# Substitutions in an antibody Fv modelled against an archaeal ferredoxin-type protein

The target is an archaeal protein containing a 4Fe-4S ferredoxin-type domain. Its site combines a helical surface, an exposed strand and neighbouring loops, with charged side chains around a nonpolar patch.

Target sequence: MIEIFVDSEKCTGCGECIRVCPKGPRIYRIIGKNGRETVEVVDKSFCIGCTTCVMACKPKAIRLERGW

Starting Fv: VH: EVQLVESGGGLVQPGGSLRLSCAASGFILGHSPMNWVRQAPGKGLEWVGEIRSEAKDDTTHYAESVKGRFTISRDDSKNSLYLQMNSLKTEDTAVYYCARQIPPGYISDDNGGGSYPWGQGTTVTVSS VL: DIVMTQTPLSLSVTPGQPASISCKSSQSLLYKDDDSLLNWVLQKPGQSPQRLIYEASNRLSGVPDRFSGSGSGTDFTLKISRVEAEDVGVYYCMQSLNYWTFGQGTKLEIK

This is the structural model for those sequences.
């Protein structure tokens, strides 16, 4: 199982993680709160752990962990 | 509260230049793709161009009708977007608006996060 | 370029009656085989444009629920269940998948 962590303090809401992932819109949504957009994980079950979203995230807000 | 305020419109002769501004408040302009849209008198809305967010290295794209004549830029220290218009033609006469792009996958929450208004527009008249 | 075609270009509606506007795109607007990046925009007389609907069917905050959007891919519809006097203006569909492209606009008037 892949665990996905998004650091809301670093996230800019740019949506690159959604764009680069084939299943991006199934895994992530962009949530507007208090005048600020951040990415939120809505269904980690679509993630296969390829790390493309981690590499595309310039502010380094996304981390994947493999649960054994 | 998110607001966009355009300014810098006016009367200019064909071949002239003009610089429009779009002042943003309530969000960080560099985190969001921004677009310019215009509306000629009595006509519909026409896309002019975009500047992408910092995540996409501020890349710009333009409608064919303005390519090579118009330039979009952003000043992060002033949270302001600009449209530099050169070699103006009478066909460029319009009200000009700036607007945010709603990102794919956006969900608004109940606390009013992330609004996507248009500005009030600024009028450009190109006439002899 | 993605071309957006609206029908009708003009509507005259008795208050309280429904209205329906169609929008067709020359290419699919699906984003990653999921949501369609189709917006509906209203410009009331003398005002700036305002967004009503994004991703084909999602109302923005403050938009009355008598407005509903439907459709996917290339065929989209905006419906107003009961037109009110304040609904007059020009309605545009707009695709945001590949830059922005607007439909021609549909002018809604009260009979």
């Amino acid at each position: 199982m892949i665990e996905i962590f998004v650091d809301s303090e670093k996230c800019t809401g740019c949506g690159e993680c959604i764009r680069v992932c084939p299943k991006g819109p199934r895994i992530y949504r962009i949530i507007g709160k208090n005048g600020r957009e951040t990415v939120e994980v809505v269904d980690k079950s679509f993630c296969i752990g390829c790390t493309t979203c981690v590499m595309a995230c310039k502010p380094k807000a996304i981390r994947l962990e493999r649960g054994w | 509260e998110v607001q966009l305020v355009e300014s810098g419109g006016g009367l200019v002769q064909p071949g002239g230049s003009l610089r429009l501004s779009c002042a943003a408040s309530g969000f960080i302009l560099g985190h969001s793709p921004m677009n310019w849209v215009r509306q000629a008198p009595g006509k519909g809305l026409e896309w002019v161009g975009e500047i992408r967010s910092e995540a996409k290295d501020d890349t710009t794209h333009y409608a064919e009708s303005v390519k090579g004549r118009f330039t979009i830029s952003r000043d992060d220290s002033k949270n302001s977007l600009y449209l530099q218009m050169n070699s103006l033609k009478t066909e460029d006469t319009a009200v000009y608006y700036c607007a945010r792009q709603i990102p794919p996958g956006y969900i608004s929450d109940d606390n009013g996060g992330g609004s996507y208004p248009w500005g009030q527009g600024t009028t450009v008249t190109v006439s002899s | 370029d993605i071309v957006m075609t609206q029908t009708p270009l003009s509507l005259s509606v008795t208050p309280g009656q429904p209205a329906s506007i169609s929008c067709k795109s020359s290419q699919s607007l699906l984003y990653k085989d999921d949501d369609s990046l189709l917006n509906w925009v209203l410009q009331k007389p003398g005002q700036s444009p305002q967004r009503l609907i994004y991703e084909a069917s999602n109302r923005l905050s403050g938009v009355p629920d008598r407005f509903s959007g439907s459709g996917s891919g290339t065929d989209f519809t905006l419906k107003i269940s009961r037109v009110e006097a304040e609904d007059v203006g020009v309605y545009y569909c707009m695709q945001s998948l590949n830059y922005w492209t607007f439909g021609q606009g549909t002018k809604l008037e009260i009979k």

All structures are predicted, and each binding outcome rests on computed scoring of the interface rather than on measurement. Binder residues are marked HC (heavy chain) or LC (light chain) and numbered sequentially along each chain. Each step modifies the template, the best design so far, and substitutions carry forward only when they improve on it.

## 1. HC position 113

The substitution is G to D at HC position 113, a CDR-H3 glycine with no stable target contact. Predicted affinity is essentially unchanged. The aspartate also finds no partner, which probably explains why its charge matters little.

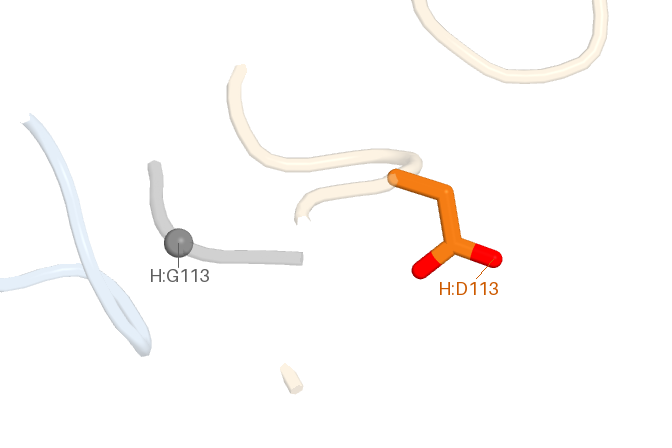
HC G to D at position 113, superposed, with the old residue gray and the new orange; target residues, otherwise blue, are too distant to appear. Dashes in these pictures mark polar contacts in a single prediction; the discussion ignores those that don't recur across predictions.

## 2. HC positions 26 and 116

This step combines G to L at HC position 26 with Y to D at HC position 116. The CDR-H1 glycine grazes target G35, and the CDR-H3 tyrosine hydrogen-bonds to target E37. The pair is disfavored by the calculation. No reliable binding geometry emerges. Repulsion from target E37 or lost backbone freedom in CDR-H1 could contribute, but neither is isolated.

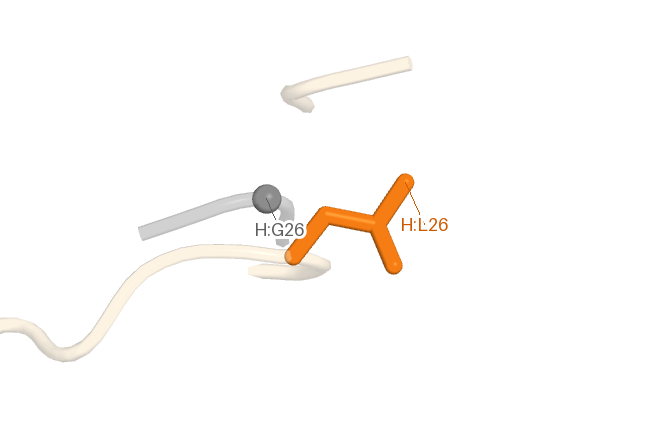
HC G to L at position 26, with no target residue within range.

## 3. HC position 56

In CDR-H2, K to E at HC position 56 replaces a lysine that packs and forms a salt bridge with target E16, near the like charge of target R19. The variant scores level with the template. Glutamate lies against both residues, pairing with R19 while facing the negative E16, and HC A55 gains contact with E16. Reversing the charge apparently just exchanges the attractive and repulsive partners.

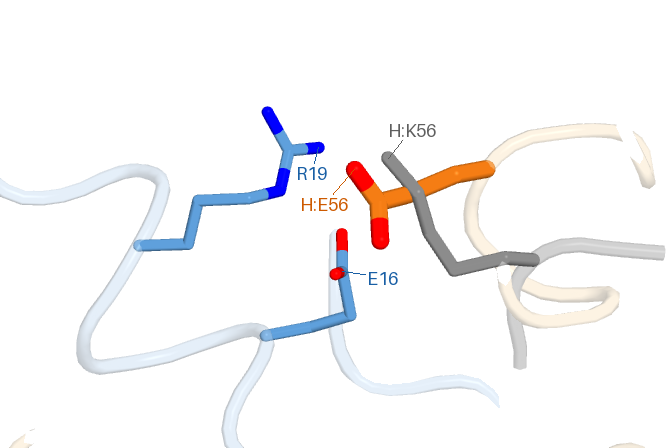
HC K to E at position 56, with target E16 and R19.

## 4. HC position 56

The same lysine, bridged to target E16 beside R19, undergoes K to R at HC position 56. Predicted affinity increases, and the variant becomes the template. Arginine keeps the salt bridge and packs against both target residues, despite sharing the charge of R19. HC Y106 also gains contact with target I30. The broad, flat guanidinium group may supply packing that lysine cannot while preserving the pairing with E16.

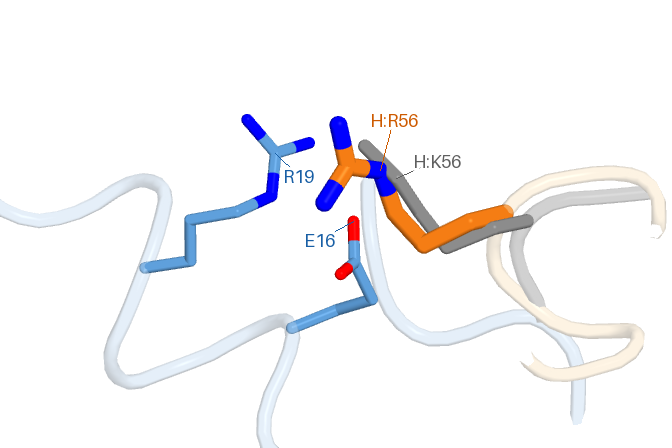
HC K to R at position 56, with target E16 and R19.

## 5. HC position 57 and LC position 32

D to S at HC position 57 accompanies K to T at LC position 32. The aspartate forms a salt bridge with target K58. The CDR-L1 lysine hydrogen-bonds to the backbone of target R19 and C21 and rests against both and P25. The variant scores far below the template, and the Fv cannot be placed reliably. Serine lacks the charge and threonine the reach for the old interactions, so either loss may be responsible.

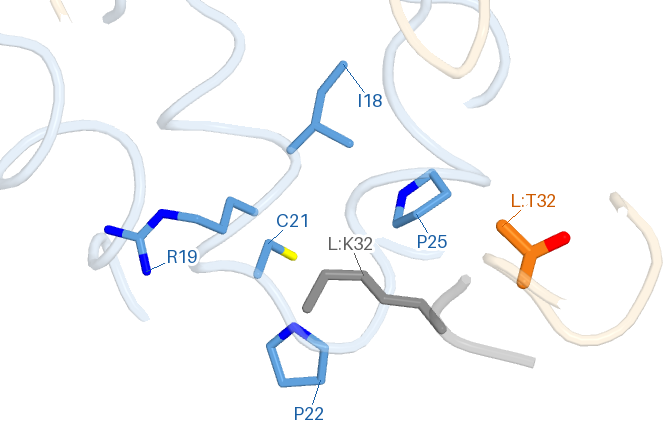
LC K to T at position 32, with target I18, R19, C21, P22 and P25.

## 6. HC positions 31 and 57

H to Y at HC position 31 alters a contact with target T12, while D to I at HC position 57 replaces the partner of target K58. Predicted affinity decreases. Tyrosine still meets T12, but isoleucine makes no lasting contact. The missing salt bridge is a plausible cause, consistent with step 5, although both steps include another substitution.

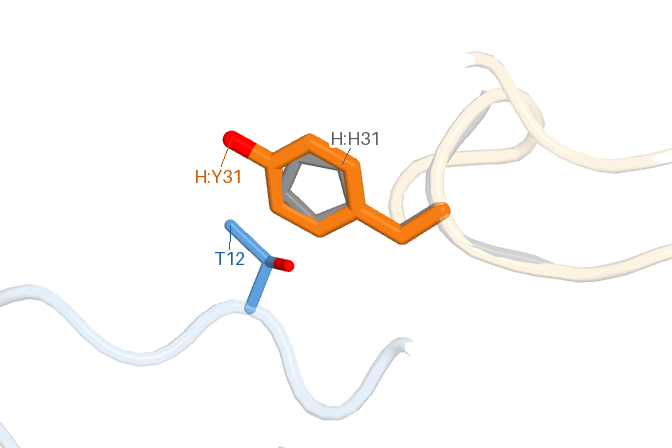
HC H to Y at position 31, with target T12.

## 7. HC position 114 and LC position 98

The substitutions are G to F at HC position 114, which brushes target G32 and E37, and N to K at LC position 98, which has no stable contact. The calculation shows no clear preference. Neither new side chain engages the target, so the added bulk and charge seem to go unused.

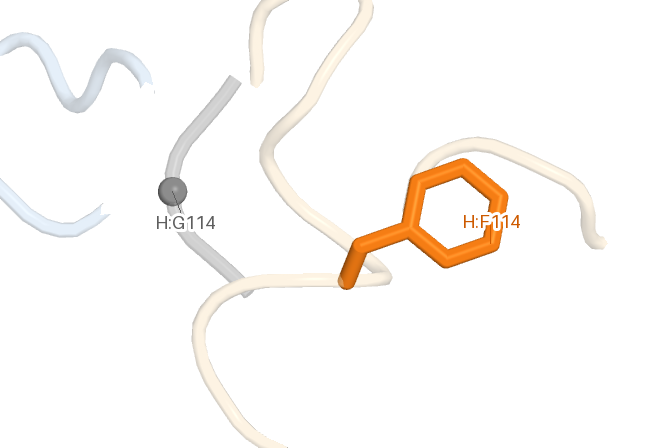
HC G to F at position 114, superposed, with no target residue within range.

## 8. HC position 116

Y to N at HC position 116 replaces the hydrogen-bond partner of target E37. Predicted affinity holds steady. Asparagine makes no persistent contact, while HC Y106 gains packing against target G32. The hydrogen bond appears dispensable or compensated, so its loss alone is unlikely to explain step 2.

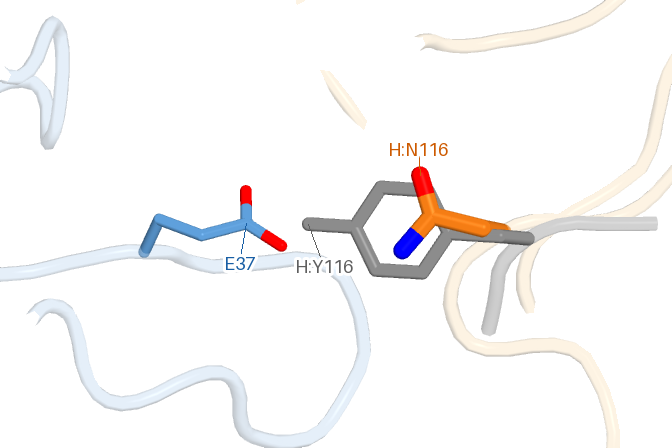
HC Y to N at position 116, with target E37.

## 9. HC positions 105 and 113

G to Q at HC position 105 is paired with G to L at HC position 113. The former glycine shares a backbone hydrogen bond with target I30, and the latter skims target G32. The pair scores about the same as the template.

Glutamine keeps that bond, adds one to the target P25 backbone and packs against target I18, P25 and R29, while leucine stays unengaged. Losses elsewhere may offset these gains: HC Y106 leaves target I30, HC I107 leaves target I31, and LC D35 loses its salt bridge to target R29.

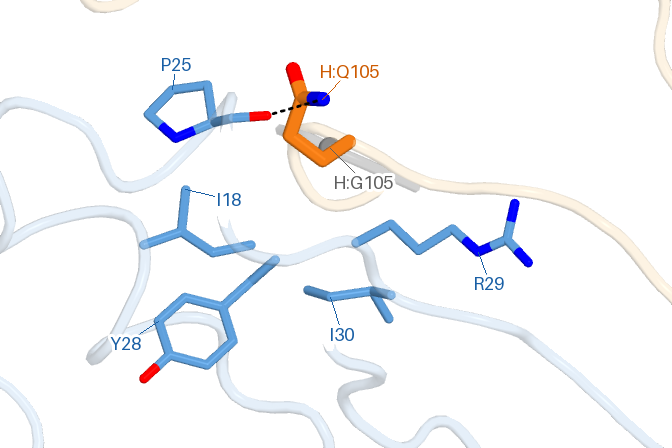
HC G to Q at position 105, with target I18, P25, Y28, R29 and I30.

## 10. HC position 113

G to E at HC position 113 changes the glycine that lightly touches target G32. Predicted affinity stays about the same. Like aspartate and leucine, glutamate forms no stable contact, suggesting that side chains here face solvent.

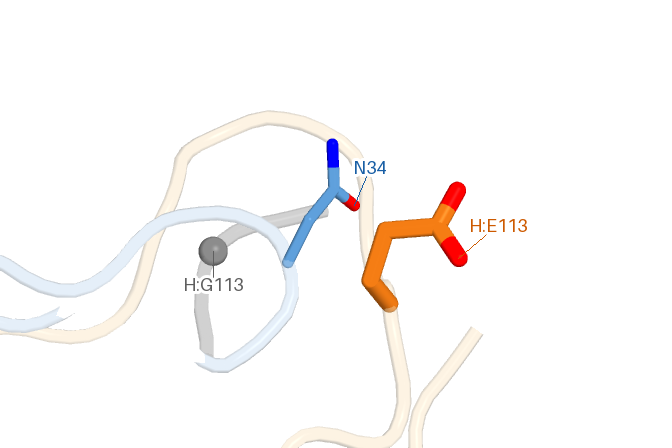
HC G to E at position 113, superposed, with target N34.

## 11. LC position 33

In CDR-L1, D to Y at LC position 33 replaces a residue in marginal contact with target R26. The substitution is neither favored nor disfavored by the calculation. Tyrosine lies against target K23 and R26, but LC D34 loses its packing with target P25, possibly cancelling the gain.

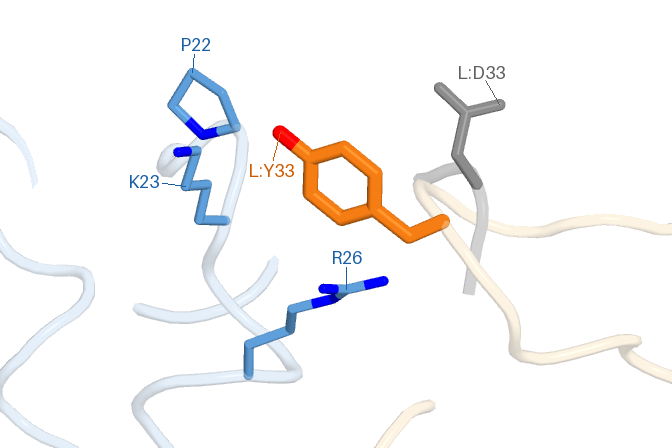
LC D to Y at position 33, with target P22, K23 and R26.

## 12. HC position 110

D to S at HC position 110 removes a CDR-H3 charge that has no regular target partner. The result scores on a par with the template. Serine is equally unengaged, so this side chain probably contributes little.

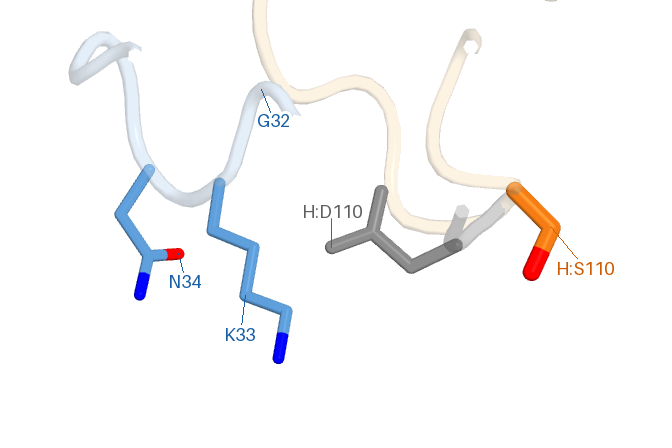
HC D to S at position 110, with target G32, K33 and N34.

## 13. HC position 104 and LC position 31

This step joins P to A at HC position 104 with Y to F at LC position 31. The proline grazes target I18 and I30, and the tyrosine rests on target P25. The pair is favored by the calculation, and both substitutions enter the template.

Alanine keeps the same faint contacts, while phenylalanine reaches target I18 as well as P25. A ring without the hydroxyl may suit this nonpolar patch better, though a freer CDR-H3 backbone could also contribute.

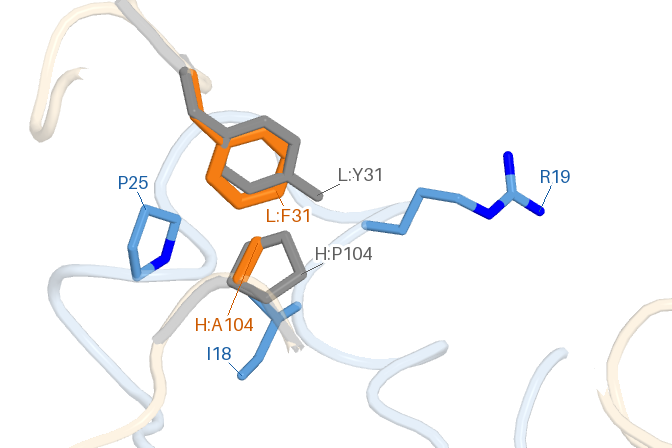
LC Y to F at position 31 and HC P to A at position 104, with target I18, R19 and P25.

## 14. HC position 114

G to Y at HC position 114 enlarges a residue that now has no stable target contact. No clear change in predicted affinity follows. Like phenylalanine earlier, tyrosine appears to find no surface to settle against.

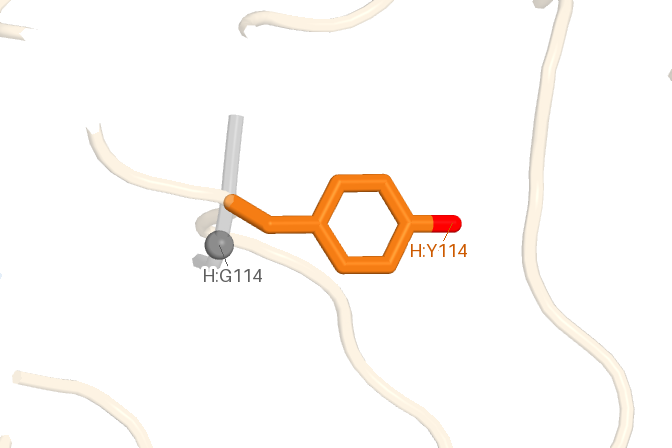
HC G to Y at position 114, with no target residue within range.

## 15. HC position 109

D to E at HC position 109 lengthens a side chain lying against target G32. The variant scores alongside the template. Glutamate packs against target I31 and forms a salt bridge with target K33. Both it and HC I107 gain backbone hydrogen bonds to target G32, which HC Y106 now also touches. These added contacts leave the neutral outcome unexplained.

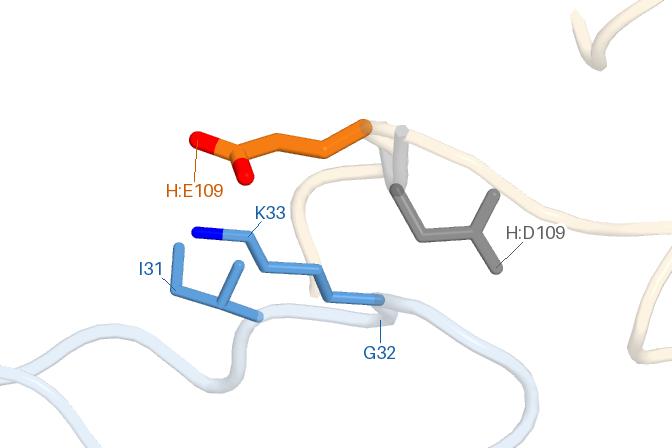
HC D to E at position 109, with target I31, G32 and K33.

## 16. HC position 105

G to Q at HC position 105 is now made alone, at the glycine whose backbone bonds to target I30. Predicted affinity decreases. Glutamine makes the same contacts as in step 9, and HC Y106 and D109 gain packing with target G32 and K33, respectively. LC D34 and E55 lose their salt bridges to target R29. The larger residue may disturb the neighbouring LC interface. Step 9 has a different template and a second substitution, either of which could explain its milder outcome.

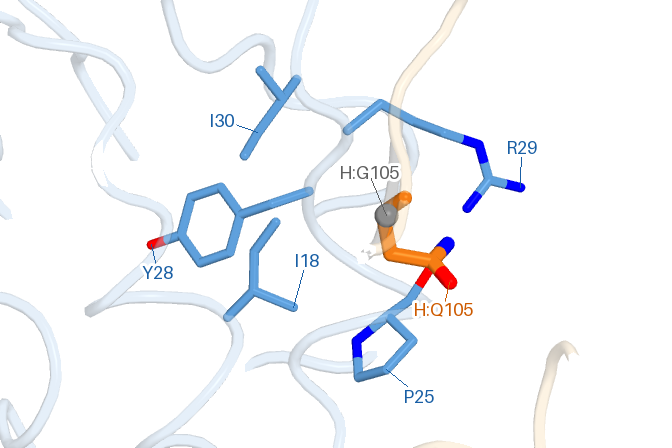
HC G to Q at position 105, with target I18, P25, Y28, R29 and I30.

## 17. LC position 35

D to L at LC position 35 replaces a CDR-L1 salt-bridge partner of target R29. The variant scores above the template and replaces it. Leucine packs against target P25, while the bridges to R29 from this position, LC D34 and LC E55 all disappear. Covering the nonpolar proline ring may be worth more than ion pairs that compete with water. Loss of these bridges is therefore unlikely to explain step 16 by itself.

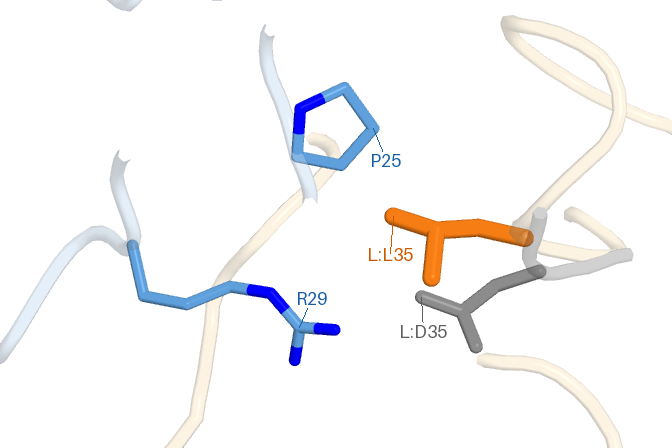
LC D to L at position 35, with target P25 and R29.

## 18. HC position 100

R to D at HC position 100 reverses the charge of a CDR-H3 residue that forms a salt bridge with target E37. It is strongly disfavored by the calculation, which yields no dependable arrangement of the complex. A short acidic side chain probably turns attraction into repulsion and may also alter the loop.

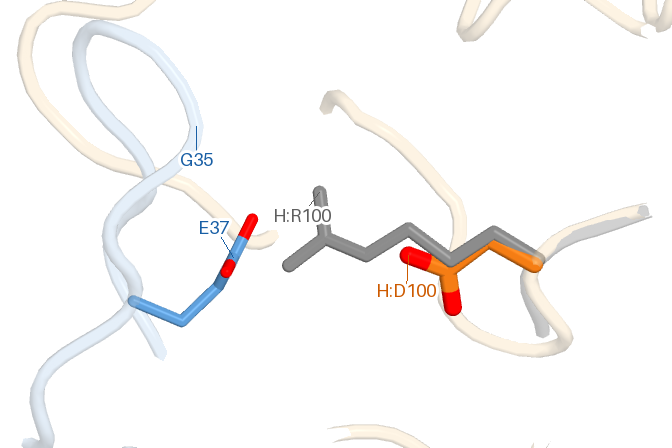
HC R to D at position 100, overlaid on the template's pose, with target G35 and E37.

## The resulting design and what the predictions favor

The best design comes from step 17 and carries HC R56, HC A104, LC F31 and LC L35. It scores far above the starting Fv, and its interface is predicted with moderate confidence.

Final Fv: VH: EVQLVESGGGLVQPGGSLRLSCAASGFILGHSPMNWVRQAPGKGLEWVGEIRSEARDDTTHYAESVKGRFTISRDDSKNSLYLQMNSLKTEDTAVYYCARQIPAGYISDDNGGGSYPWGQGTTVTVSS VL: DIVMTQTPLSLSVTPGQPASISCKSSQSLLFKDDLSLLNWVLQKPGQSPQRLIYEASNRLSGVPDRFSGSGSGTDFTLKISRVEAEDVGVYYCMQSLNYWTFGQGTKLEIK

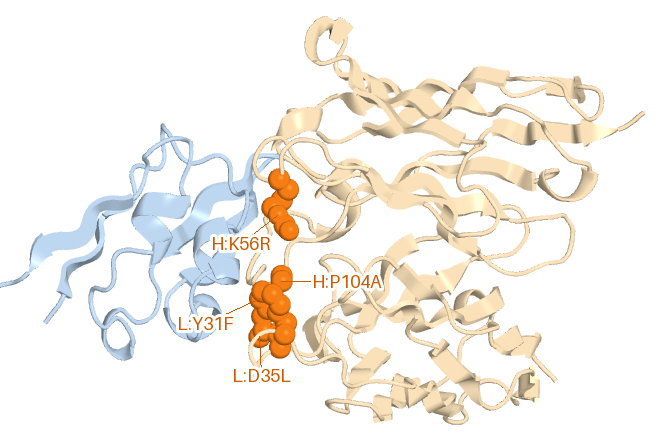
The final complex, with the target pale blue, the binder pale orange and side chains that differ from the start as orange spheres.

The predictions favor nonpolar coverage of target I18 and P25, with leucine at LC 35 and phenylalanine at LC 31, the latter tested only together with HC A104. Beside target E16 and R19, they prefer arginine at HC 56 over lysine or glutamate. Along the target strand, they support keeping HC G105 small, within a CDR-H3 segment that bonds to the backbone of target I30 and packs through HC P103, Y106 and I107.

They also favor a positive residue at HC 100 facing target E37. Paired substitutions suggest keeping an acid at HC 57 for target K58 and a long hydrogen-bond donor at LC 32 for the backbone of target R19 and C21. The changes to avoid are charge reversal at HC 100, removal of those polar partners, glutamine at HC 105, and HC L26 combined with HC D116. Substitutions at the peripheral HC positions 110, 113 and 114 bring no predicted gain.